The surface this binder covered on thioredoxin, a small redox protein, here from a fabid plant, took in the active-site loop, the start of the helix after it, and neighboring loops with exposed backbone. The binder was a 64-residue minibinder that laid its fourth strand along this patch.

Target sequence: MSQAPLFSSIHRYAIIEINEIQFNDTVLKANCPVLVEFVANWCSPCRLISPTIESLAQEYEDRLTVAKIDHDANPRLIEEYKVYGLPTLIHFKNGQEVPESRREGAITKVKLKDYVDALLESISVS

Starting binder: QKKYTLIIKKKKGNKIRYTIIIFDEKNKIIFILKIDKYKDGSYDLEQTAYGPGPDAEELLKLVQ

Folding the sequences together gives this model.
């Protein structure tokens, strides 16, 4: 049968990019918490925090799914979740947006890690 | 009308907070940069885009 070096070195993507069609299954029906990041190619602050989000997604891979959603391609989600400024982070667990989890705007790497850590700790208590 | 920039400076204890807001030609906000500049020369920043705008590094020059 096939034996391929490529399969033995397959790398998991830390951040998955999804759209409106995939949202229900990937975010709302997920078995683990999902951090959703809304971005756009014109959003310079989105690019600024991208390396930090990637690093955090890899660090918490077994406890958190990170999903990236393009603002311009997904107008229904933008309107439903009232996403106006970018980047916007929203945390989901058990099919629901976690209350007070929203973060609008790019912040420093240290503060972003603190934010993600706090979300993971507070959810584990519920 | 052209894009324009509003800079708001507020002293808060050991820091100065600058809020830089960029408006498009229709007076809609397209970018907000918040900078906390501390006496030791360090700073924190937060930036939010509502449309295409400049990079924060260019705007930081406005507040030295």
């Amino acid at each position: 049968m096939s034996q391929a070096p490529l399969f033995s070195s397959i790398h998991r993507y830390a951040i998955i990019e999804i759209n409106e069609i995939q949202f229900n299954d990937t975010v709302l029906k997920a078995n683990c918490p999902v951090l959703v990041e809304f971005v756009a190619n014109w959003c310079s602050p989105c690019r600024l925090i991208s390396p930090t989000i990637e690093s955090l997604a890899q660090e918490y891979e077994d406890r958190l799914t990170v999903a990236k959603i393009d603002h311009d391609a997904n107008p229904r989600l933008i309107e439903e979740y009232k996403v106006y400024g970018l980047p916007t982070l929203i945390h989901f667990k058990n099919g629901q947006e976690v209350p007070e989890s929203r973060r609008e705007g790019a912040i420093t790497k240290v503060k972003l890690k603190d934010y993600v850590d706090a979300l993971l700790e507070s959810i584990s208590v519920s | 009308q052209k894009k324009y920039t509003l800079i708001i400076k507020k002293k808060k204890g050991n820091k100065i907070r600058y809020t830089i807001i960029i408006f498009d030609e229709k007076n809609k906000i397209i970018f907000i940069l918040k900078i906390d500049k501390y006496k030791d020369g360090s700073y924190d920043l937060e930036q939010t885009a509502y449309g295409p705008g400049p990079d924060a590094e260019e705007l930081l020059k406005l507040v030295q």

In the starting model, the backbones of binder Gln47 and Ala49 formed hydrogen bonds with those of target Ala106 and Leu86, and binder Asp44 made a salt bridge with target Lys111. All structures and changes in binding described here were computed, and none was measured. Each candidate was built from the running best and compared with it.

The first candidate combined F31Y and G51R, and its predicted affinity was essentially unaltered. On the binder's third strand, tyrosine rested against target Pro45 as phenylalanine had. In the loop after the fourth strand, arginine only grazed target Trp42, like the glycine before it. Neither found a new partner, and neither was kept.

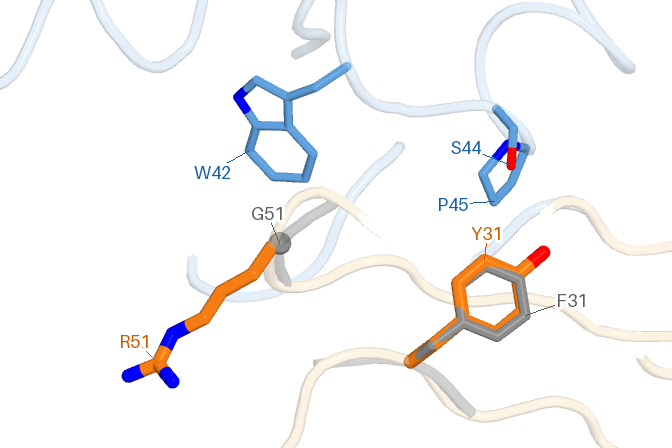
Substitutions F31Y and G51R near target Trp42, Ser44 and Pro45, with old side chains in gray, new ones in orange and target residues in blue. Each close-up shows one of several predicted models, with close polar atoms joined by dashes; a bond that most other predictions lack is treated as absent in the text.

Predicted binding with A49F worsened sharply. Binder Ala49 had nestled against target Trp42, Cys43 and Pro45 while its backbone bonded to Leu86. With phenylalanine there, no reliable bound arrangement emerged. A site that snug probably had room for a methyl group but not for a ring.

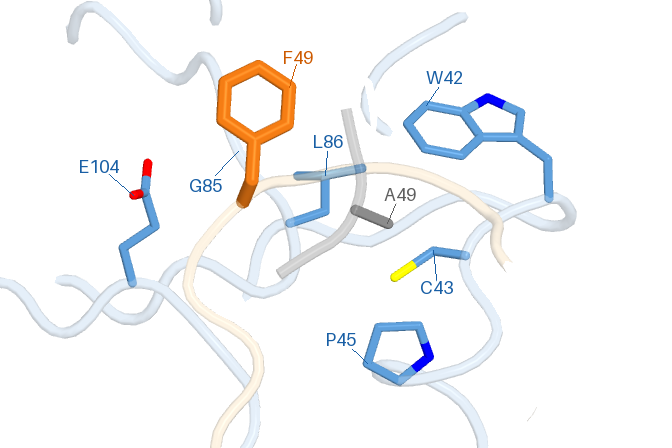
A49F laid onto the earlier design's pose, with target Trp42, Cys43, Pro45 and Leu86.

Our calculations indicated that G53R strongly disfavored complex formation. Binder Gly53, in the loop, had no lasting contact with the target, yet the arginine variant could not be placed with confidence. The contacts offered no explanation, though the loop may have needed a backbone shape that glycine adopts easily.

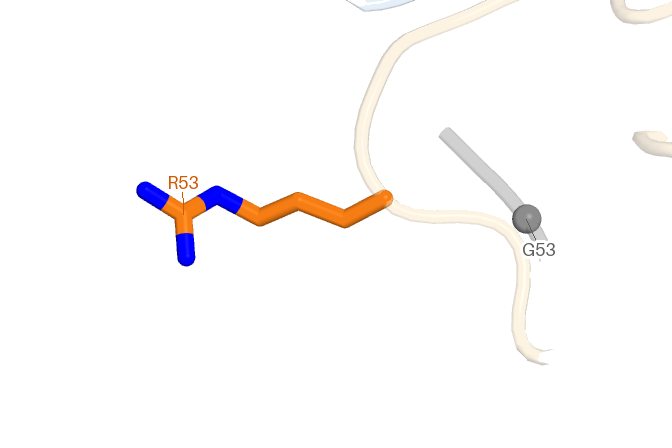
G53R laid onto the earlier design's pose, with no target residue close enough to draw.

Following L45Y, the complex was predicted to be more stable. Leucine at this fourth-strand position had only brushed target Ala106, Ile107 and Thr108, whereas tyrosine lay against them and reached Leu48 too. Binder Ala56, in the helix, also gained contact with target Ser44 and Pro45, including a backbone hydrogen bond to Ser44. The broad ring likely covered surface that leucine could not. This became the running best.

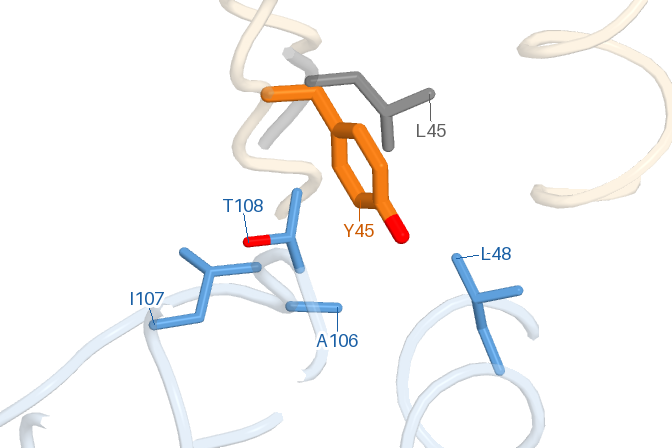
L45Y with target Leu48, Ala106, Ile107 and Thr108.

D55T, when placed in the running best, seemed unfavorable to predicted binding. Both aspartate and threonine merely skimmed target Ser44, but the neighboring binder residues Pro54 and Ala56 lost their backbone hydrogen bonds to that serine. The substitution may have shifted the turn leading into the binder's helix, and it was set aside.

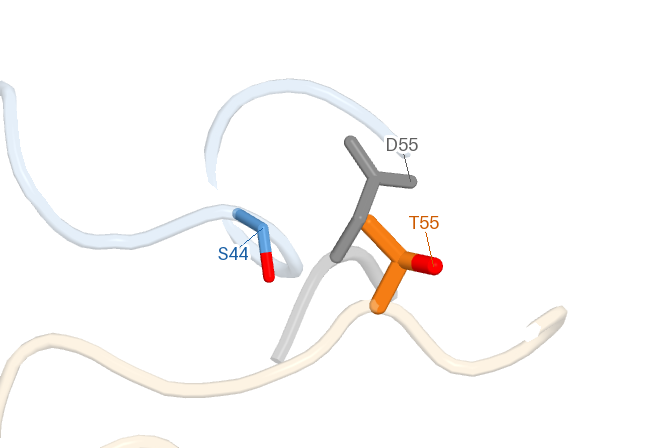
D55T beside target Ser44.

With Y43L, computed binding held steady. Although position 43 belonged to the binder's fourth strand, neither side chain engaged the target consistently, so the exchange had little to alter at the interface. Tyr43 stayed.

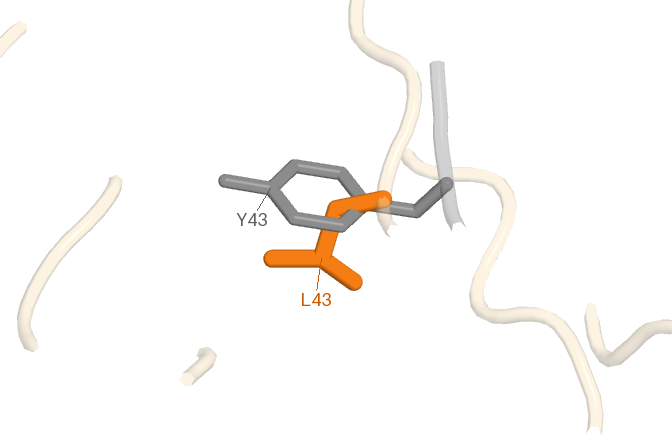
Y43L, with no target residue near enough to be shown.

For E46V together with A56K, predicted affinity was compromised. Binder Glu46 had formed a salt bridge with target Arg103 while lying against Gly105 and Ile107. Valine preserved that packing but had no charge to offer the arginine. Lysine at 56 gave up alanine's contacts with target Ser44, Pro45 and Leu48, and binder Pro54 lost its hydrogen bond to Ser44. Either substitution could have been responsible.

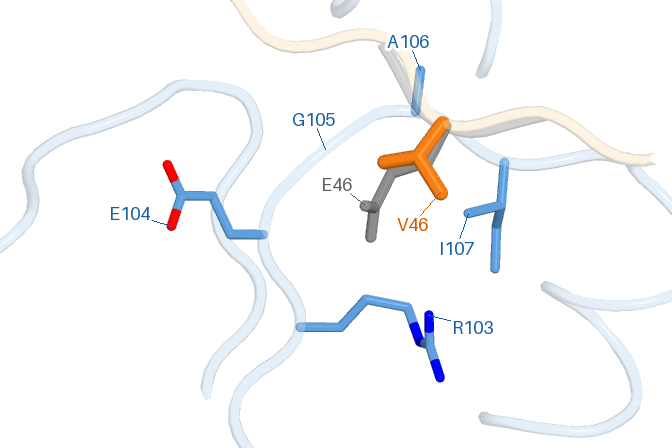
E46V with target Arg103, Gly105 and Ile107.

Modelled binding with E46D and G51N worsened. Aspartate retained the negative charge but, one carbon shorter, no longer reached target Arg103 or Gly105 and touched only Ile107. Asparagine at 51 remained at the fringe of target Trp42, and binder Ala49 lost contact with that tryptophan. The result suggested that reach mattered at 46, although the two effects could not be separated.

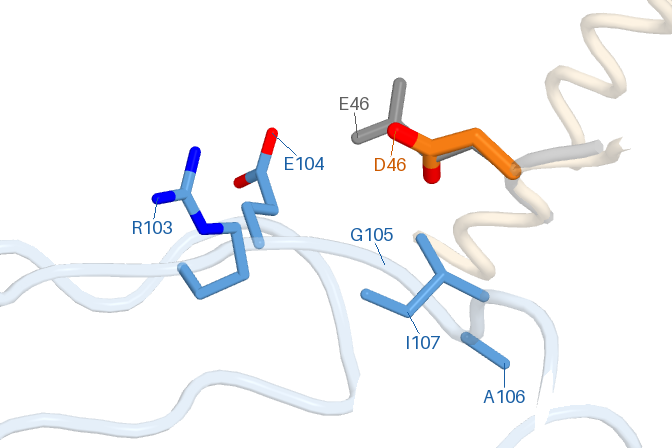
E46D with target Arg103, Gly105 and Ile107.

The calculations indicated that E46K heavily disfavored complex formation, and they gave no trustworthy placement for the binder. Lysine would have put a positive charge where glutamate had paired with target Arg103. Repulsion on top of a lost salt bridge would fit a larger penalty than either earlier candidate at this position had suffered. Glu46 remained.

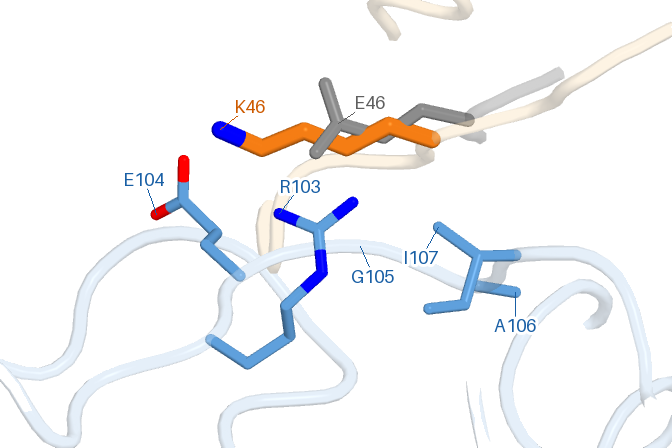
E46K laid onto the earlier design's pose, near target Arg103, Gly105 and Ile107.

Following G51W, the predicted complex was far less stable. The new tryptophan did settle against target Trp42, which glycine had hardly reached, so the contacts did not account for the drop. Since arginine had been tolerated here alongside F31Y, a strict need for glycine seemed unlikely. Perhaps the loop could not comfortably hold such a wide, rigid ring.

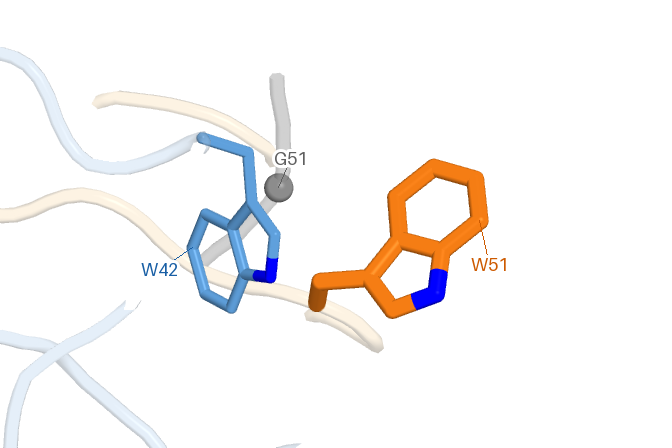
G51W next to target Trp42.

Placed together in the running best, Q47F and D55T appeared favorable to binding in the model. Phenylalanine kept glutamine's backbone hydrogen bond with target Ala106 and its contact with Pro45, and it extended to Leu48. Leu59, in the binder's helix, now met target Ser44, Pro45 and Leu48, so strand and helix shared a largely nonpolar patch. Thr55 still only skimmed target Ser44, and binder Ala56 again lost its bond to that residue. Because D55T alone had been predicted to hurt, the phenylalanine was the likelier source of the gain. Both were carried into the new running best.

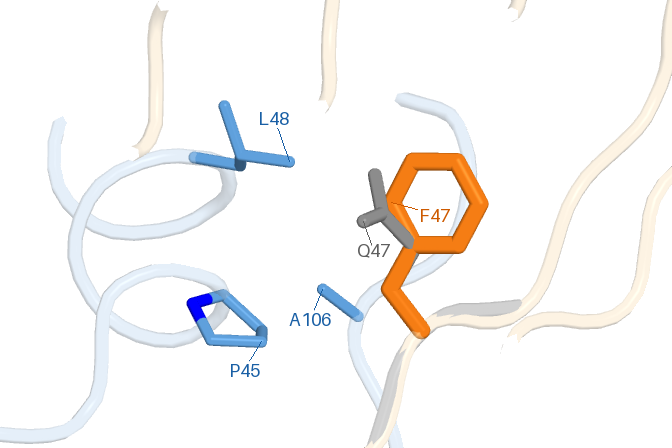
Q47F with target Pro45, Leu48 and Ala106.

With T48Y and L59S, predicted binding weakened greatly. On the binder's strand, threonine had touched target Gly85 and Glu104, while tyrosine left Gly85 and lay against Glu104 and Gly105. Serine at 59 lost leucine's hold on target Ser44, Pro45 and Leu48, and binder Leu60 came away from Leu48 as well. Stripping nonpolar cover from the patch was a plausible cause, but the bulky tyrosine may have contributed.

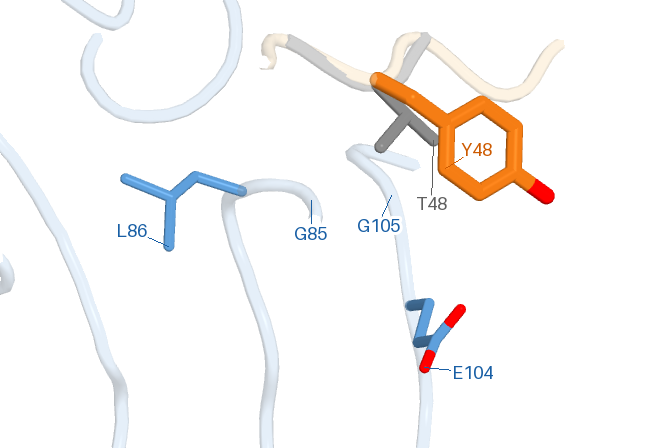
T48Y with target Gly85, Glu104 and Gly105.

Predicted affinity for the reversion Y45L was severely compromised. Leucine once more made only glancing contact with target Ala106, Ile107 and Thr108, and binder Leu59 lost its contacts with Ser44, Pro45 and Leu48. As a lone substitution, this showed that Phe47 had not made Tyr45 dispensable. The tyrosine apparently helped seat the binder's helix as well as covering its own site.

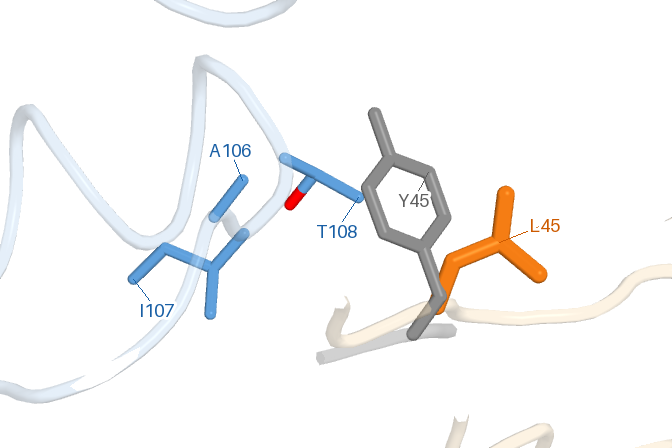
Y45L with target Ala106, Ile107 and Thr108.

Computed binding with Y45L and F47Q, which restored both original strand residues, worsened by a wide margin. Leucine scarcely reached target Ala106 and Ile107, and glutamine kept the backbone bond to Ala106 but let go of Leu48. The salt bridge with target Lys111 passed from binder Asp44 to Glu46. Only Thr55 now distinguished this design from the start, and it did not make up for the missing rings.

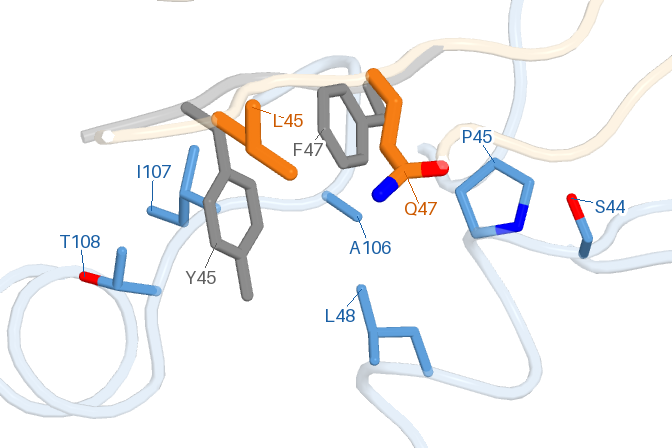
F47Q and Y45L with target Pro45, Leu48, Ala106, Ile107 and Thr108.

According to the calculations, D24N with Y45L strongly disfavored complex formation. Position 24, in a binder loop, stayed clear of the target as either aspartate or asparagine. Leu45 again made little contact with target Ala106, Ile107 and Thr108, and binder Leu59 and Leu60 both slipped off Leu48. Losing the tyrosine had been enough to cause a large drop by itself, and D24N offered no evident rescue.

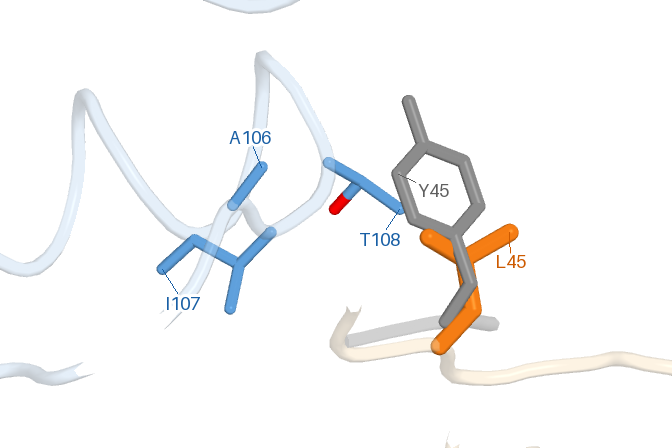
Y45L beside target Ala106, Ile107 and Thr108.

Following Y50K, the modelled complex was less stable. Binder Tyr50, just past the end of the strand, had rested on target Tyr84 and Gly85. Lysine traded that packing for a hydrogen bond to the backbone of Tyr84. A flexible chain making a polar bond was probably a poor replacement for a flat ring, so Tyr50 stayed.

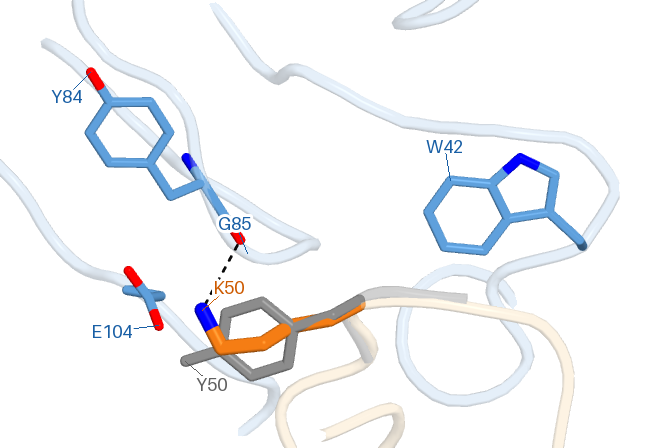
Y50K with target Trp42, Tyr84, Gly85 and Glu104.

P54Q and L59D, when placed in the running best, seemed highly unfavorable to predicted binding. Binder Pro54 had hydrogen-bonded through its backbone to target Ser44, and Leu59 had covered Ser44, Pro45 and Leu48. Both replacements instead formed hydrogen bonds with target Tyr84, suggesting that the loop and helix had moved, and binder Phe47 and Leu60 lost Leu48. A charged aspartate would suit that nonpolar patch badly, though removing the proline could also have unsettled the loop.

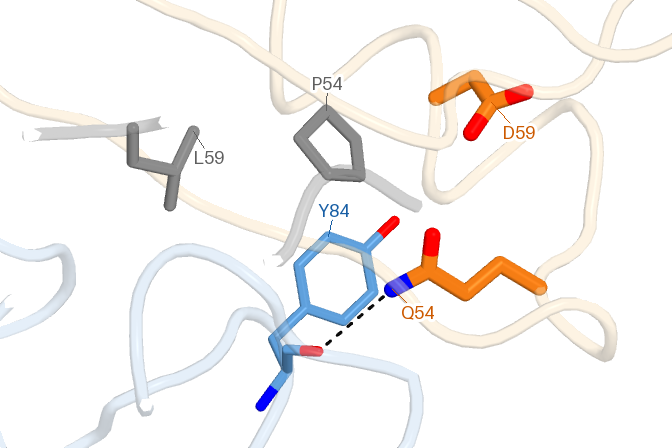
L59D and P54Q near target Tyr84, with the old binder laid onto the new pose.

The best design overall was therefore the one carrying L45Y, Q47F and D55T. It was predicted to bind far better than the starting binder, and its interface was modelled with confidence.

Final binder: QKKYTLIIKKKKGNKIRYTIIIFDEKNKIIFILKIDKYKDGSYDYEFTAYGPGPTAEELLKLVQ

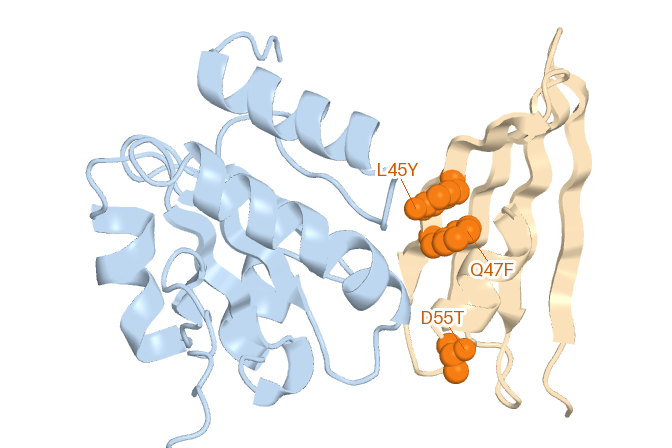
The whole final complex, with the target in pale blue, the binder in pale orange and the side chains that differ from the start as orange spheres.

For this target, the predictions favored a binder strand anchored by backbone hydrogen bonds from positions 47 and 49 to target Ala106 and Leu86. Along that stretch they favored aromatic side chains: tyrosine at 45 over target Ala106, Ile107 and Thr108, tyrosine at 50 against Tyr84 and Gly85, and, on less direct evidence, phenylalanine at 47 against Pro45 and Leu48. Position 49 appeared to need a small residue such as alanine. Position 46 did best with glutamate, long enough and suitably charged to meet target Arg103. Binder Asp44 paired with target Lys111, though it was never varied. The helix added Ala56, Leu59 and Leu60 around target Leu48, and the models favored keeping that face nonpolar.

The predictions argued against a large ring at binder position 49 or 51, lysine at 46 or 50, arginine in place of Gly53 and a return to leucine at 45. Polar or charged residues at 56 and 59 also fared poorly, although they were only tried alongside other substitutions.